Q: The target is tryptophanase from Mycobacteriaceae, possibly just one domain of it, with this sequence: MSATTEHQIAWELADALNQHLTVEDRAVVYMNLGSAHHSAAIRRLLHVALRAQVGLSASILDQLQVWCRVCRREDDFAPLLARLRQPTSSRGLPRPGGVSRGMP

The starting binder is a nanobody: EVQLVESGGGLVQAGESLRLSCAASGSISSILAMGWYRQPPGKQREGVAAIHILGSAEYAESVKGRFAISKANAKNTVYLQMNSLRPEDTAVYYCKVYTLYGNYWGQGTQVTVSS

How does it sit on the target?

A: The model cannot place it with any certainty. All structures and effects here are computed rather than measured, each effect resting on how a model rates the predicted interface. Every step changes the incumbent, the best design so far, and is judged against it. Numbering runs sequentially along each chain, without antibody conventions.

Q: What does N103D, in the binder's CDR3, do?

A: Asn103 has no dependable contacts, since the pose is uncertain. The substitution is disfavored by the calculation. It adds a negative charge with little change of shape, but the variant is also unplaced, so no contact explains the loss.

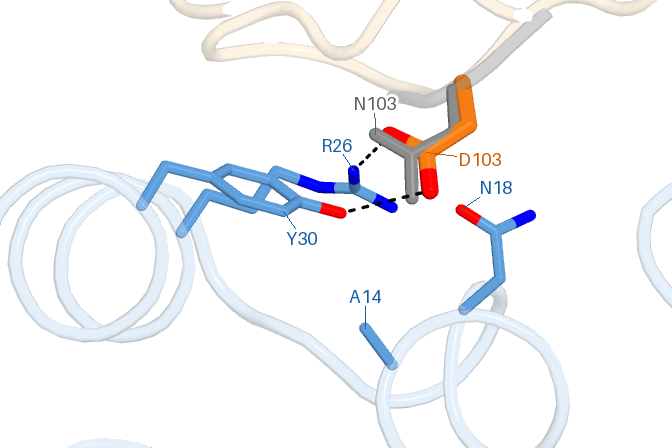
N103D near target Ala14, Asn18, Arg26 and Tyr30, with the old binder laid onto the new pose; in close-ups the old side chain is gray, the new one orange and target residues blue. The close-ups each come from a single predicted structure, whose polar contacts are dashed; a bond that most other predictions lack is treated as absent in the text.

Q: And E58G, in CDR2?

A: Glu58 likewise has no known partner. The variant is predicted to bind more weakly, and its position remains unclear. Glycine removes a charged side chain and loosens the backbone, either of which might matter.

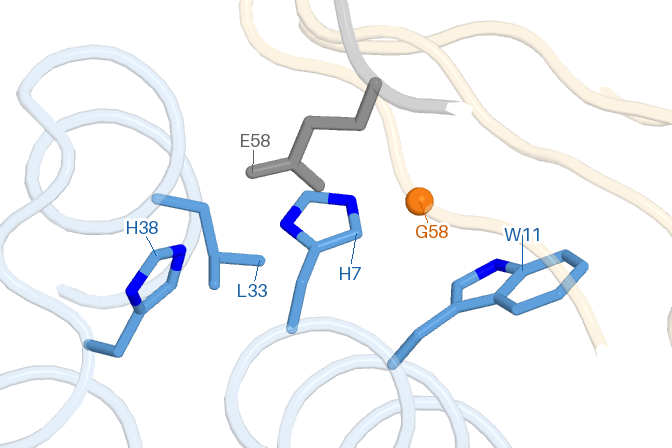
E58G with target His7, Trp11, Leu33 and His38.

Q: What about L100T, in CDR3?

A: What Leu100 touches cannot be read from this pose. Threonine is inferior by the score and brings no clearer placement. It is shorter and more polar, so lost hydrophobic surface is a possible cause.

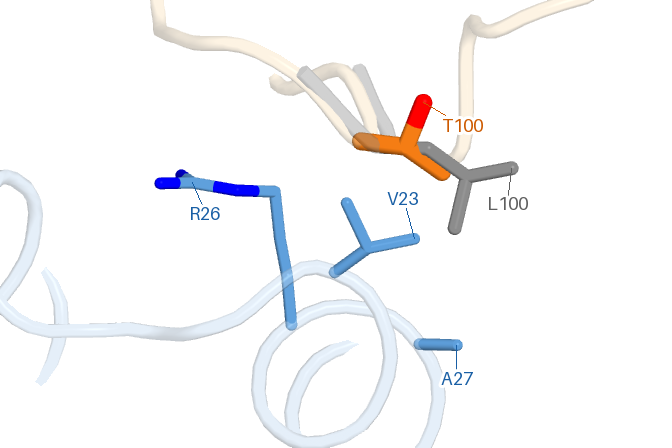
L100T with target Val23, Arg26 and Ala27.

Q: How does L100S compare?

A: It replaces the same unplaced leucine and gives a poorer predicted binder, again without a reliable pose. Two small hydroxyl side chains falling short suggests that this position benefits from leucine's nonpolar bulk.

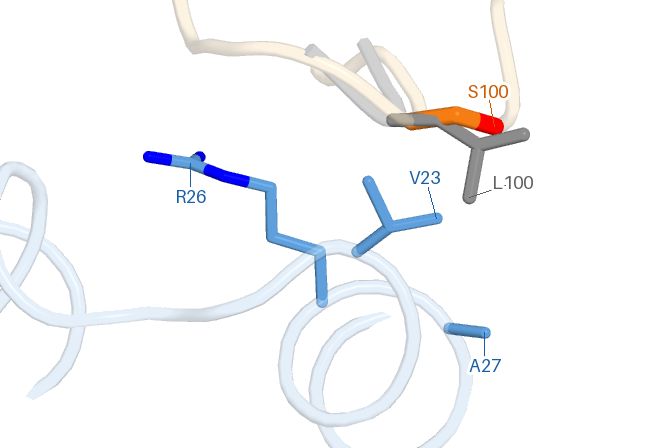
L100S with target Val23, Arg26 and Ala27.

Q: What happens next door with T99P?

A: Thr99 has no established contact. With proline, the design is less likely to bind, by the model, and docking stays uncertain. Proline restricts the backbone and lacks an amide hydrogen, which may not suit CDR3 here.

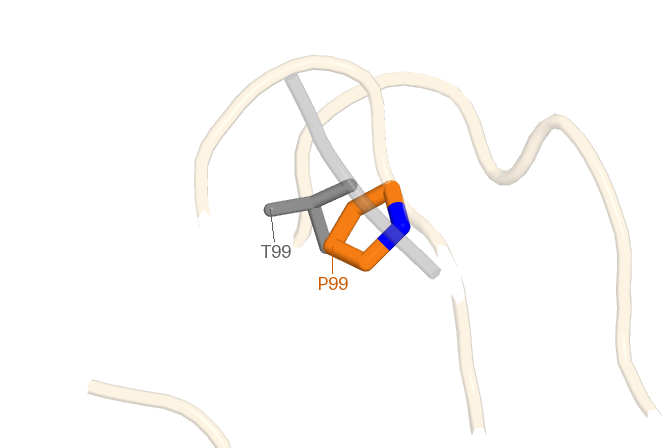
T99P, with no target residue close enough to be drawn.

Q: And K96L, at the base of CDR3?

A: No partner can be assigned to Lys96. The calculation disfavors leucine, which trades a positive charge for a hydrocarbon. The charge may be useful, though two uncertain poses cannot show that.

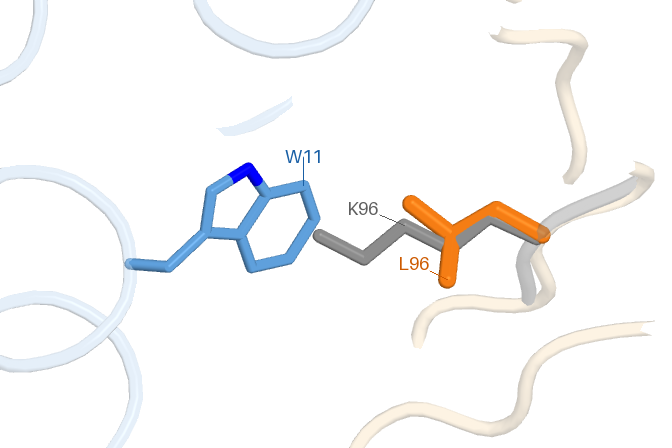
K96L near target Trp11, with the old binder laid onto the new pose.

Q: What does L32F do in CDR1?

A: The contacts of Leu32 are unresolved too. The variant is inferior by the score and remains unplaced, leaving it unclear why the larger aromatic ring costs anything. The starting design is still the incumbent.

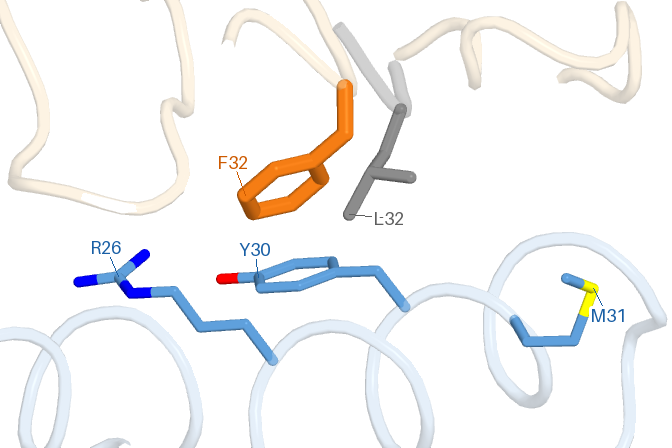
L32F with target Arg26, Tyr30 and Met31.

Q: What about Y98N, in CDR3?

A: Tyr98 has no trustworthy contacts to compare. The variant is predicted to bind more tightly and becomes the incumbent. A defined pose now appears, with Asn98 resting against Tyr30 in a target helix. Perhaps tyrosine is too bulky here, and the compact, neutral amide lets the loop settle.

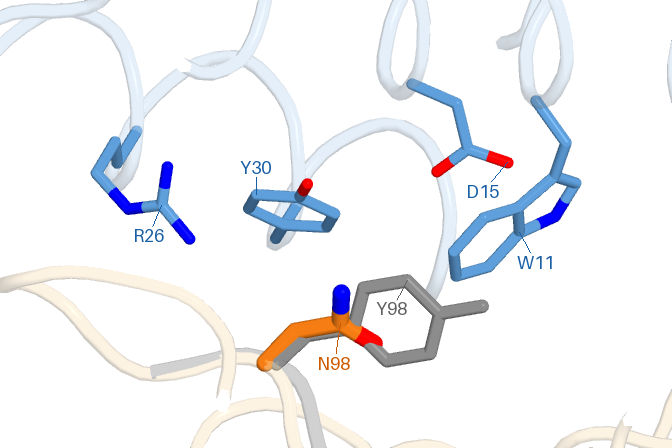
Y98N with target Trp11, Asp15, Arg26 and Tyr30.

Q: With Asn98 in place, what does G102P do?

A: Gly102, in CDR3, hydrogen bonds through its backbone to target Arg26. Proline is strongly disfavored by the calculation, and the pose becomes uncertain again. Glycine can adopt backbone angles that proline cannot, so the substitution probably disturbs the loop shape behind that bond.

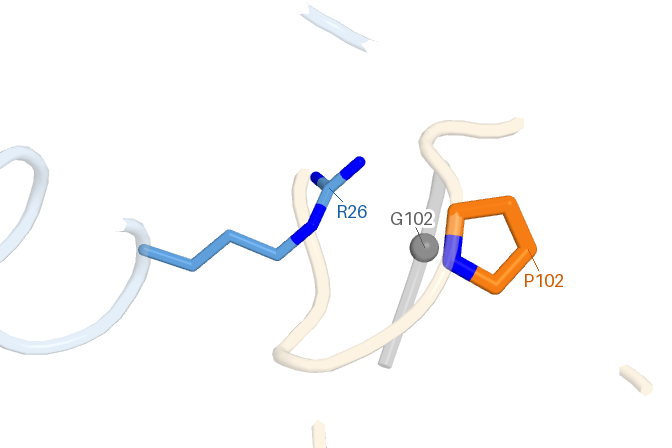
G102P with target Arg26.

Q: And L100W?

A: In the incumbent, Leu100 lies against target Val23 and Ala27, and its backbone hydrogen bonds to target Arg26. Tryptophan makes a much poorer predicted binder, with no reliable placement. Together with the earlier threonine and serine results, this suggests a shallow nonpolar patch that suits a medium-sized side chain.

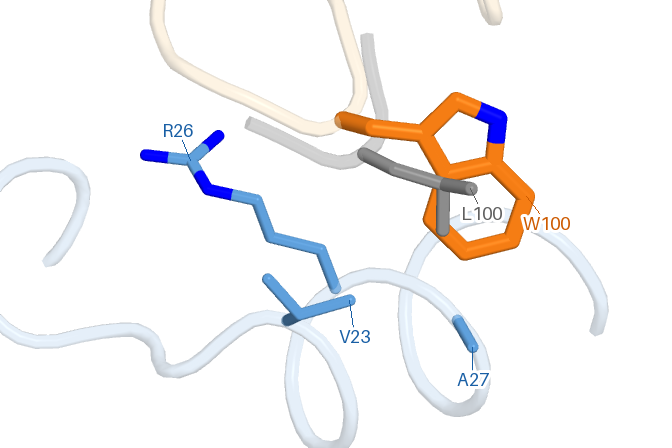
L100W with target Val23, Arg26 and Ala27.

Q: What about L32I?

A: Leu32 leans on the ring of target Tyr30. The isoleucine variant is far less likely to bind, by the model, and loses its defined pose. The two residues are isomers, but isoleucine branches closer to the backbone, so shape seems to matter beyond hydrophobicity.

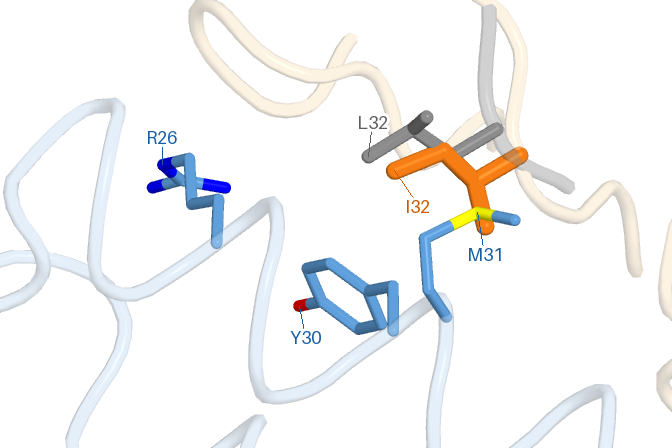
L32I with target Arg26, Tyr30 and Met31.

Q: And L32S?

A: This alters the same contact with target Tyr30. The design is predicted to bind much more weakly, and the model can no longer place it. Serine presumably offers too little nonpolar surface. Since phenylalanine and isoleucine also fall short, leucine's particular fit appears important.

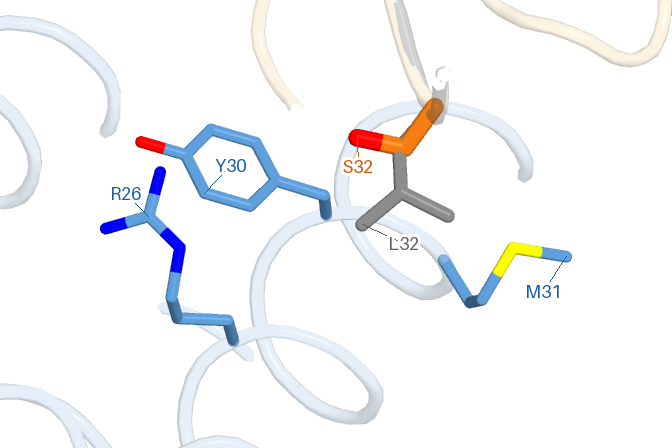
L32S near target Arg26, Tyr30 and Met31, with the variant laid onto the earlier design's pose.

Q: What does S56R do in CDR2?

A: Ser56 hydrogen bonds to the backbone of target Gly34, near a helix end. Arginine is superior by the score, so the incumbent now carries Y98N and S56R. Arg56 bonds to the backbones of target Leu33 and Gly34 and lies along Gly34 and the loop residue Ala36. Its reach and multiple donors probably suit the carbonyls exposed where a helix finishes.

Other contacts shift too. The backbone of binder Tyr59 gains a hydrogen bond to target His7, binder Glu61 gives up its bond and contact with target Thr4 to rest on Thr5, and binder Thr99 loses a backbone bond to target Arg26.

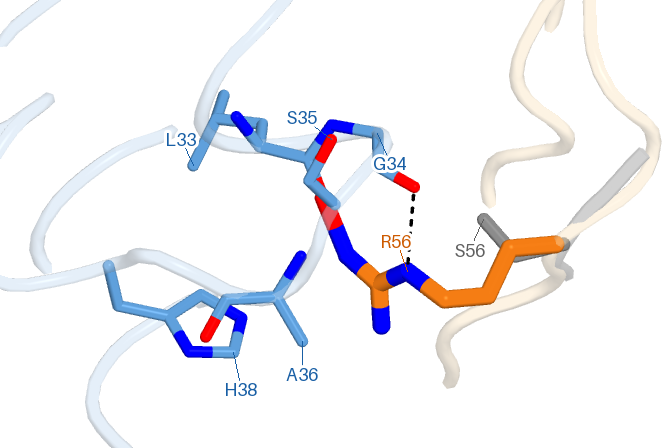
S56R with target Leu33, Gly34, Ser35, Ala36 and His38.

Q: What about Y101K, in CDR3?

A: Tyr101 sits against target Val23. Lysine leaves the design about level by the score, so tyrosine stays. Lys101 only grazes target Arg26, suggesting that the ring's contact with Val23 contributes little.

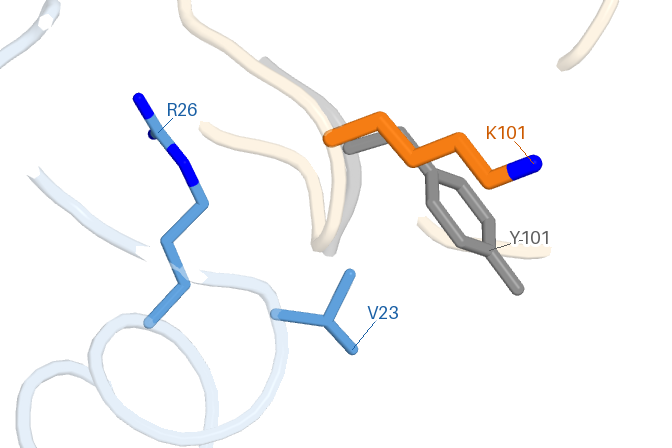
Y101K with target Val23 and Arg26.

Q: And Y101H?

A: Here the tyrosine on target Val23 gives way to a smaller ring. Predicted binding is essentially unchanged, and the incumbent stands. His101 just brushes target Val23 and Arg26. Three different side chains faring alike points to a tolerant position at the interface's edge.

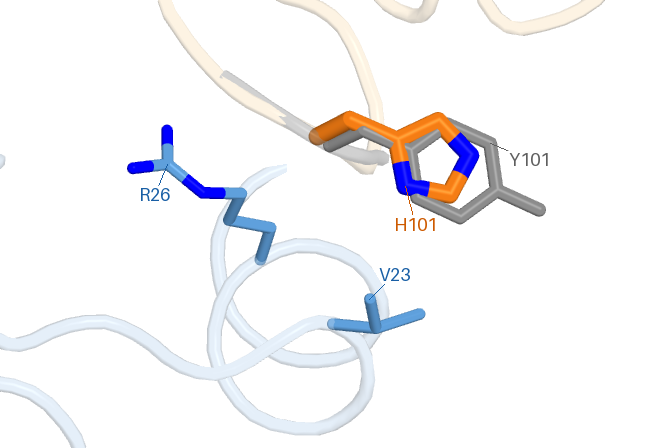
Y101H with target Val23 and Arg26.

Q: What happens with R56Y?

A: Arg56 bonds to the backbones of target Leu33 and Gly34 while touching Gly34 and Ala36. Tyrosine is heavily disfavored by the calculation. It keeps only the Ala36 contact. Binder His52 and Asn98 newly touch target Trp11, and binder Glu58 hydrogen bonds to it, but these gains do not compensate. The backbone bonding that serine partly supplies and arginine extends is likely what counts.

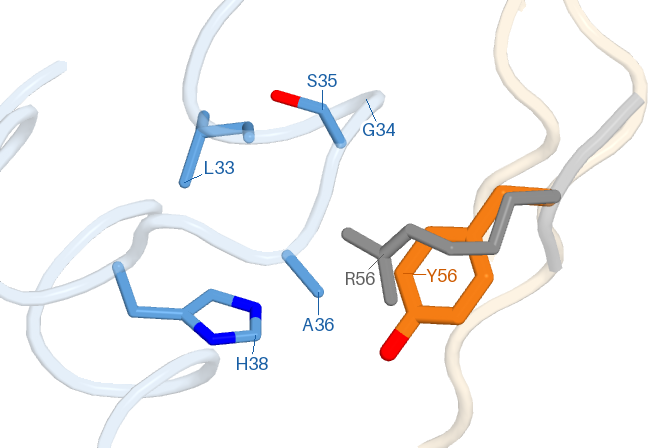
R56Y with target Leu33, Gly34, Ser35, Ala36 and His38.

Q: And N98D?

A: In the incumbent, Asn98 both touches target Tyr30 and hydrogen bonds to it. Aspartate is far inferior by the score. Asp98 retains both interactions, although binder Asn103 loses a hydrogen bond to target Arg26. The contacts at position 98 therefore do not explain the drop. A negative charge may be costly when partly buried, or near target Asp15.

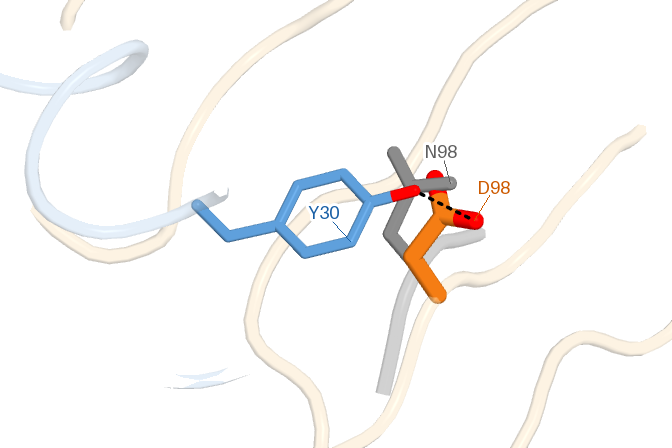
N98D with target Tyr30.

Q: What does H52Y do in CDR2?

A: His52 rests against target Leu33 and Gly34. With tyrosine, the design is predicted to bind much more tightly and becomes the incumbent. Tyr52 keeps those contacts and adds a hydrogen bond to target Trp11. Its ring probably covers the surface left open by glycine's missing side chain, while its hydroxyl reaches farther than histidine can.

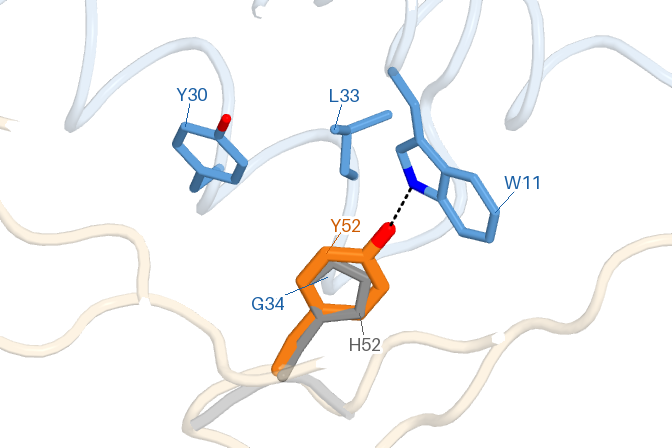
H52Y with target Trp11, Tyr30, Leu33 and Gly34.

Q: Which design is best overall?

A: The one carrying Y98N, S56R and H52Y: EVQLVESGGGLVQAGESLRLSCAASGSISSILAMGWYRQPPGKQREGVAAIYILGRAEYAESVKGRFAISKANAKNTVYLQMNSLRPEDTAVYYCKVNTLYGNYWGQGTQVTVSS

It is a far better predicted binder than the start, and the model is confident of its interface, which lies mostly on target helices.

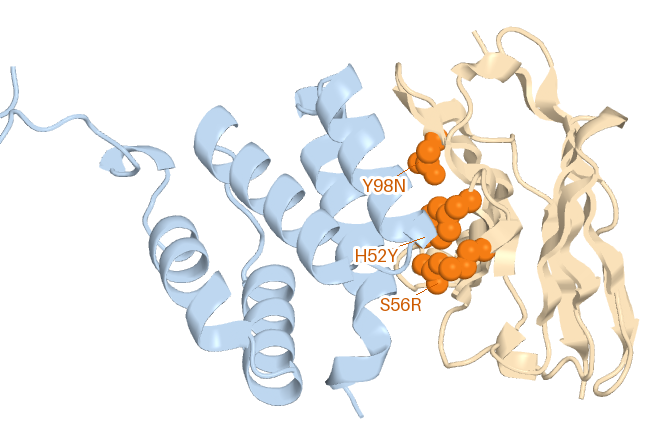
The whole final complex, with the target pale blue, the binder pale orange and the side chains that differ from the start as orange spheres.

Q: What does this target want from a binder?

A: In CDR2, the predictions favor a hydroxyl-bearing ring at 52, spanning target Trp11, Leu33 and Gly34, and a long hydrogen bond donor at 56 for the backbone of Leu33 and Gly34. Around target Tyr30 they favor leucine at binder position 32, which also touches target Arg26, and a small neutral amide at 98. Leucine at 100 suits target Val23 and Ala27, glycine is preferred to proline at 102, and 101 is permissive.

Several unchanged residues complete the modelled interface. Binder Lys96 forms a salt bridge with target Asp15, which framework Tyr37 also hydrogen bonds. Binder Glu58 touches target His7 and Trp11 and bonds to His38, and binder Asn103 bonds to target Asn18. These contacts may explain the early losses at 96, 58 and 103. Binder Ala50 against target Trp11 and the binder Tyr59 backbone bond to target His7 add support, though neither is tested.

The predictions argue against proline at 99 or 102, aspartate at 98 or 103, tyrosine at 56 or 98, stripping Lys96 or Glu58 of their charged side chains, and reshaping the leucines at 32 and 100.